Engineer: An asparagine on a helix, just past a glycine-bearing loop and near an exposed strand, marks this site. The target is an ACT domain-containing protein from Liquorilactobacillus.

Its sequence is: MHEIIECKMKNRVGVLNRLTGLLTRRNINIESALIASTPDNQLAVAKFRIYVAQAQEREHLKRVIAKQIDVLSVNWCTDDFTKNSGTN

The starting minibinder is: GLDDIPFVEIQRPDGRSVVVALPDRSLRARIELFARLFRRSRSFDEFRRLIERNGFKALRLPSEPGVMYVFPNEESRRRFARRAEEEERQ

How do they meet?

Analyst: Binder E32 hydrogen bonds to that asparagine, target N17, and to the backbone of target G14. The binder's first strand pairs with the backbone of target A33 and I35. All structures and binding effects here come from computation, not measurement.

Engineer: The first candidate has E32T and R39Q. Besides its hydrogen bonds, E32 touches target L16, while R39 rests on target N41. What happens?

Analyst: Predicted binding is greatly reduced, with no reliable placement of the binder. Threonine may be too short to reach the glutamate's partners, though either edit could be responsible.

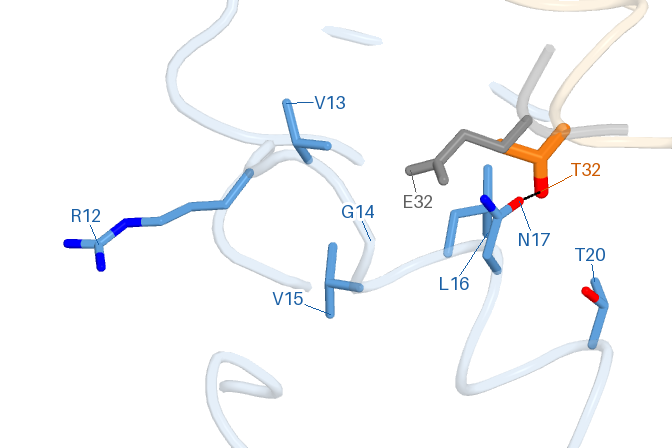
E32T is shown near target G14, L16 and N17, with the old side chain gray, the new one orange and target residues blue. Throughout, dashed lines are the polar contacts of just the one model drawn; a bond that most other predictions lack is treated as absent in the text.

Engineer: What about E32Q with A29T? Binder A29, in a loop, only grazes target N17.

Analyst: This is expected to be a weaker binder, and its position is uncertain. Glutamine keeps glutamate's reach but lacks its charge, which may matter beside the target's backbone NH groups. A29T could also contribute.

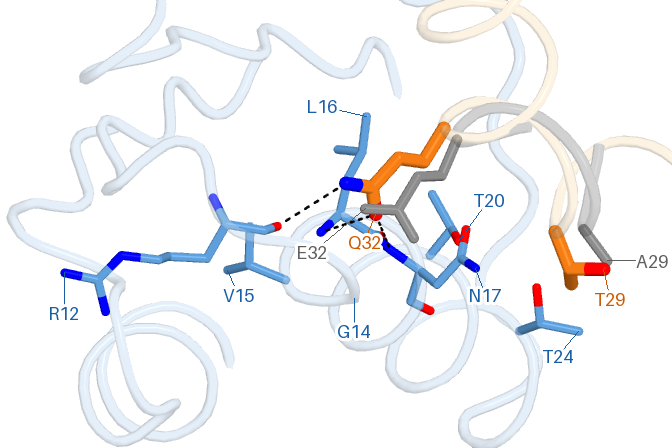
E32Q and A29T are shown with target G14, N17 and T20.

Engineer: And E32N with F7W? Binder F7, on the pairing strand, lies against target S32 and F81.

Analyst: The modelled interaction gets much weaker, and no dependable pose emerges. Asparagine is short and neutral and tryptophan is bulky, so lost reach and crowding are both plausible.

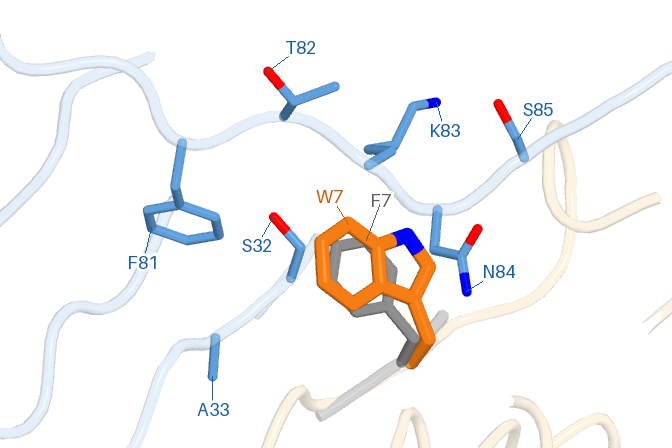
F7W is shown beside target S32, A33 and F81.

Engineer: Next come V8T and P13H. Binder V8 touches target A33, and P13, just beyond the strand, meets target S37, T38 and P39.

Analyst: The pair is predicted to diminish binding sharply, leaving the contacts unresolved. Threonine puts a hydroxyl at a nonpolar contact, while histidine gives up proline's compact rigidity. Either could be costly.

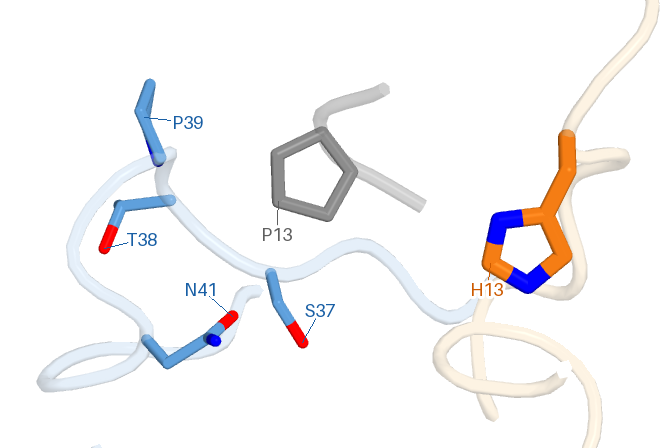
P13H is laid onto the earlier pose, beside target S37, T38 and P39.

Engineer: What does V8R alone do at that contact with target A33?

Analyst: Predicted binding is greatly reduced, and the binder cannot be placed with confidence. A long, charged side chain probably fits poorly where a small hydrophobic one sat. The start remains the running best.

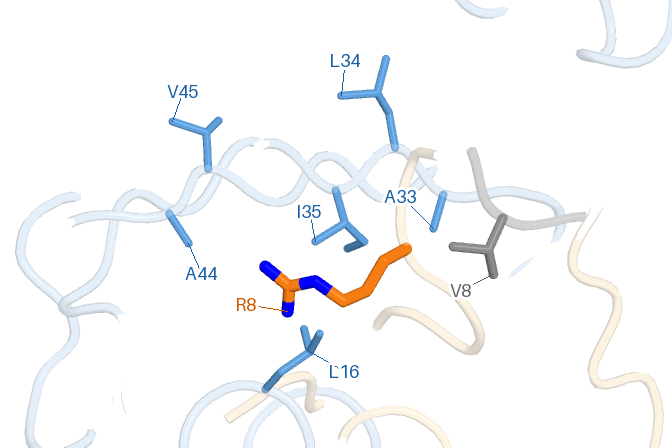
V8R is laid onto the earlier pose, near target A33, L34 and I35.

Engineer: Take F7Y, L27I and E64R. F7 contacts target S32 and F81, and the two loop residues have no lasting target contact.

Analyst: Predicted binding is improved, and all three edits enter the running best. Y7 keeps target S32 and the backbone bond to A33, and touches T82 in place of F81. The binder shifts, and its R28 loses hydrogen bonds to target N29 and I30. These contacts don't explain the gain, and no one edit can take the credit.

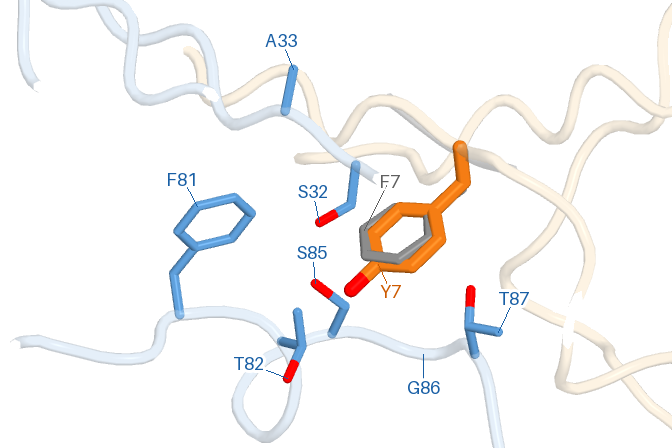
F7Y is shown with target S32, F81 and T82.

Engineer: How about I31L? I31, on the binder's first helix, sits against target I35.

Analyst: The modelled interaction gets much weaker. L31 only brushes target L16 and T20. Leucine and isoleucine are the same size, so the position of the branch probably decides how well the side chain fits.

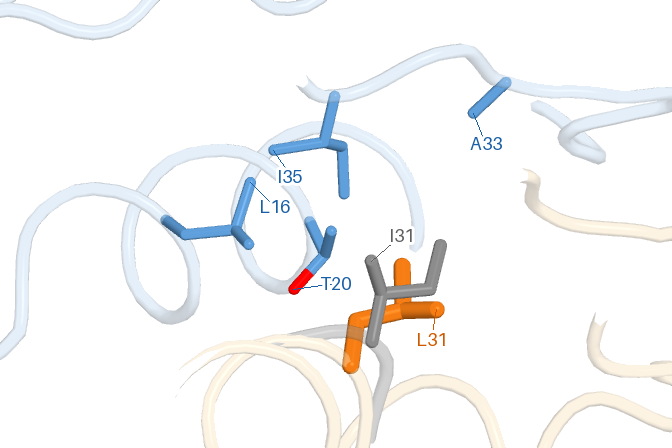
I31L is shown among target L16, T20 and I35.

Engineer: Consider Y7W, V18P and A35S. Y7 touches target S32 and T82, V18 on the second strand makes no regular contact, and binder A35 skims target I35.

Analyst: This is expected to be a far weaker binder, with no trustworthy pose. Proline may disrupt the binder's sheet, tryptophan may crowd the interface, and serine suits a helix less than alanine. Their effects can't be separated.

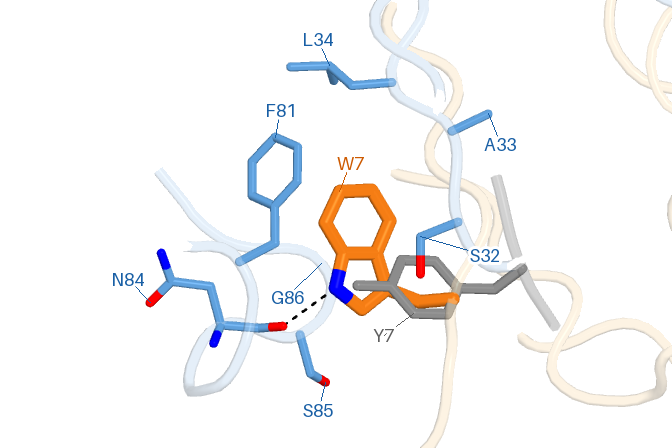
Y7W is shown near target S32, F81 and S85.

Engineer: And V8R, E9A and R39K? V8 meets target A33. E9 pairs with the target strand, touches L34 and hydrogen bonds to S85. R39 now just grazes target N11, S37 and N41.

Analyst: Together they are predicted to diminish binding greatly, and the arrangement is uncertain. V8R was damaging alone and may suffice here, so this says little about the other two.

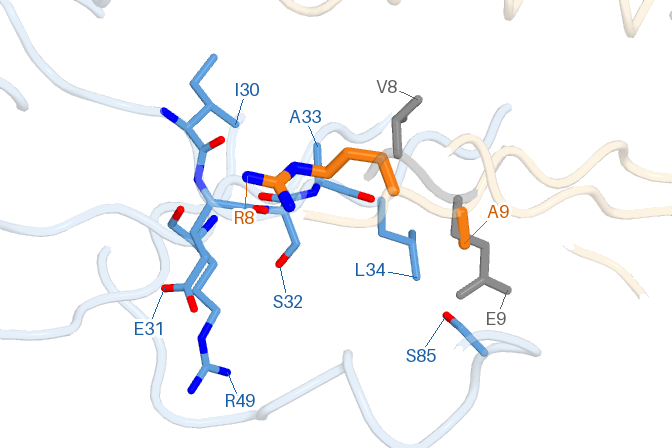
E9A and V8R are laid onto the earlier pose, with target A33, L34 and S85.

Engineer: What about Y7F with A21R? Y7 lies on target S32 and T82, while A21, on the second strand, has no stable contact.

Analyst: They are predicted to boost binding, and both are carried forward. F7 makes backbone bonds to target E31 and A33 and touches S32, F81, T82 and S85. R21 reaches target T87. Longer strand pairing may help, though neither edit is isolated.

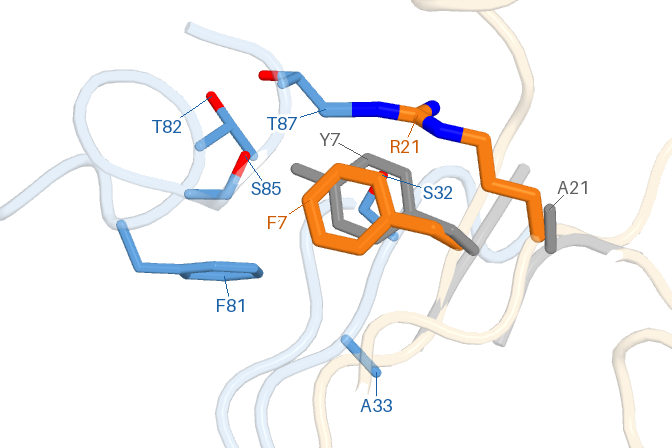
Y7F and A21R are shown with target S32, F81, T82 and T87.

Engineer: Now Q11M and I31R. Q11 lies across target L34 and A36 and bonds to the I35 backbone. I31 nestles among target L16, T20, I30 and I35.

Analyst: Predicted binding is sharply reduced, and no clear pose results. Burying arginine's charge in that largely hydrophobic patch is a likely cause, although Q11M may add to it.

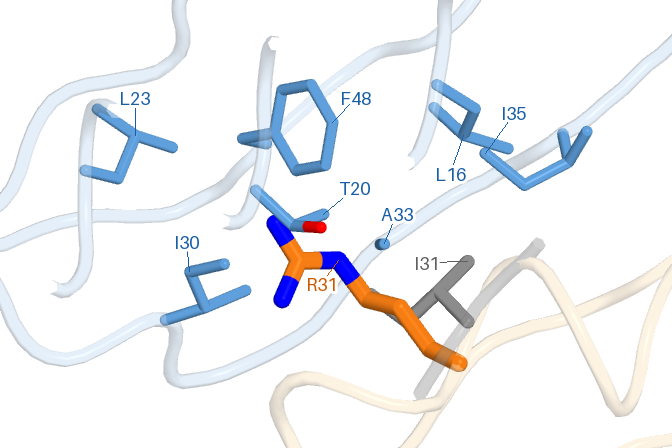
I31R is laid onto the earlier pose, among target L16, T20, I30 and I35.

Engineer: How do R21H and A29I fare? R21 touches target T87, and the backbone of A29 now hydrogen bonds to target T20.

Analyst: The modelled interaction gets far weaker. Neither new residue holds a target contact. Binder F7 loses its bond to target E31, and E32 its bond to the target L16 backbone, although R39 gains one to target N11. A branched residue at 29 may unsettle the loop, but R21H could matter too.

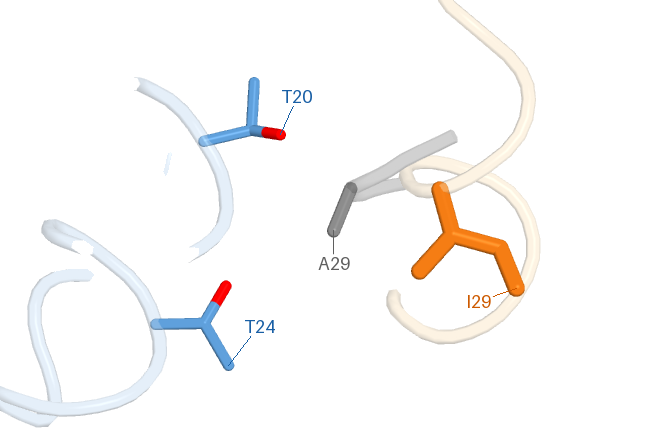
A29I is shown near target T20 and T24.

Engineer: And E32L alone? E32 currently lies against target V13, G14, L16 and N17, hydrogen bonding to the last three.

Analyst: It is predicted to diminish binding greatly. L32 still touches target L16 and N17 but makes no hydrogen bonds. The binder moves, and its I31 leaves target I35. This suggests that glutamate's polar bonds hold the helix in place, consistent with the earlier candidates that replace it.

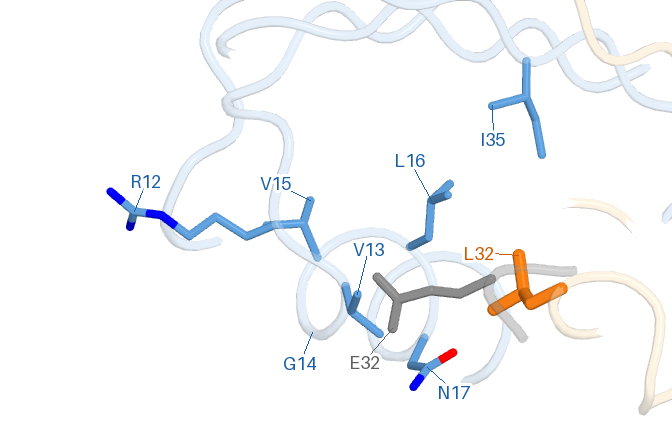
E32L is shown with target V13, G14, L16 and N17.

Engineer: What of R21T and A29T, at the contacts with target T87 and T20 respectively?

Analyst: This candidate is expected to be a much weaker binder. T21 has no persistent contact, and T29 only brushes target N17. The pose changes, breaking the bonds from F7 to target E31 and from E32 to target L16, and parting I31 from target T20. Every candidate with a branched residue at 29 loses ground, which hints at a need for a small one, but each carries another edit.

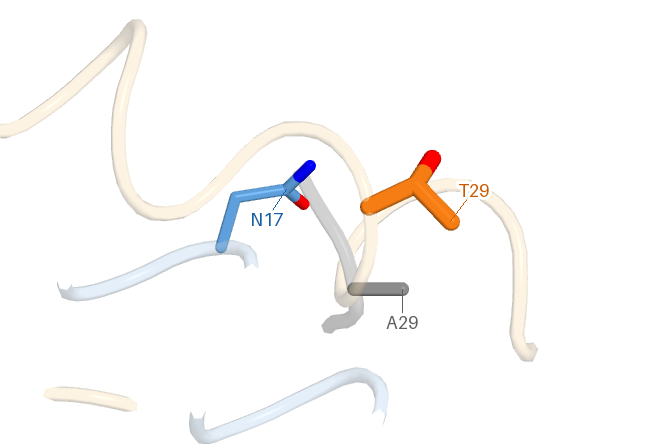
A29T is shown near target N17, with the old binder laid onto the new pose.

Engineer: How about F56Y? That binder loop residue has no consistent contact with the target.

Analyst: The modelled interaction gets stronger, making this the running best. Y56 makes no steady contact either, while E32 trades its bond to the backbone of target L16 for one to that of N17. The effect is presumably indirect, and the contacts don't account for it.

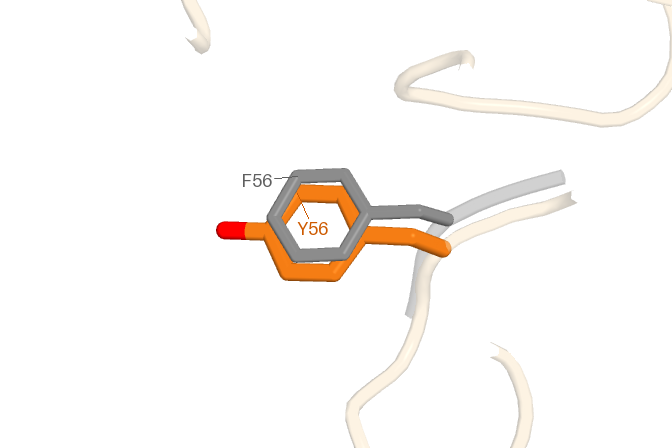
F56Y is shown, with no target residue close enough to draw.

Engineer: And F7K with R21L? F7 pairs with target E31 and A33 and touches S32, F81 and T82. R21 no longer holds a target contact.

Analyst: Predicted binding is reduced. K7 keeps only the backbone bond to target A33, and L21 finds no partner. As the binder shifts, R25 stops resting on target N29, and A29 and I31 lose target T20. Lysine probably cannot replace the ring's broad surface, though R21L may share the blame.

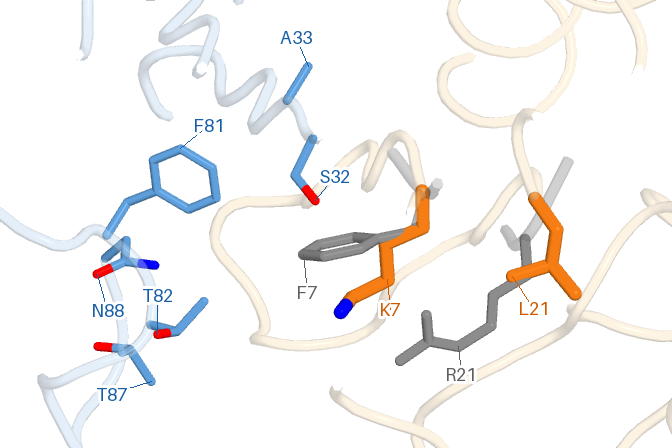
F7K and R21L are shown with target S32, A33, F81 and T87.

Engineer: Which design is best overall?

Analyst: The one with A21R, L27I, F56Y and E64R, and with F7 restored. It is expected to be a far stronger binder than the start, and its interface is predicted with confidence.

Its sequence is: GLDDIPFVEIQRPDGRSVVVRLPDRSIRARIELFARLFRRSRSFDEFRRLIERNGYKALRLPSRPGVMYVFPNEESRRRFARRAEEEERQ

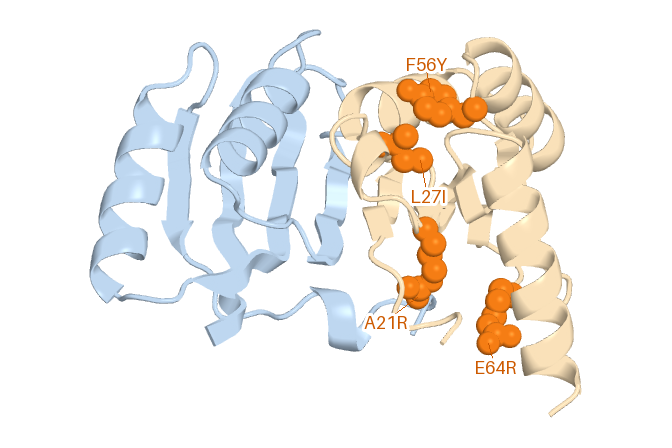
The final complex has the target in pale blue and the binder in pale orange, with side chains that differ from the start as orange spheres.

Engineer: So what does this target want from a binder?

Analyst: The predictions favor a strand whose positions 7, 9 and 11 pair with the backbone of target E31, A33 and I35. Along it, they favor phenylalanine or tyrosine at 7, against target S32 and T82, and a small hydrophobic valine at 8, over target A33. On the binder's helix, they favor isoleucine at 31, against target T20, I30 and I35, and glutamate at 32, bonding to target G14 and N17. Tyrosine at 56 helps from outside the interface.

The clearest things to avoid are arginine at 8 and leucine at 31 or 32. With less certainty, because those edits come in combinations, the predictions also disfavor tryptophan or lysine at 7, branching at 29, arginine at 31 and neutral polar replacements for the glutamate at 32.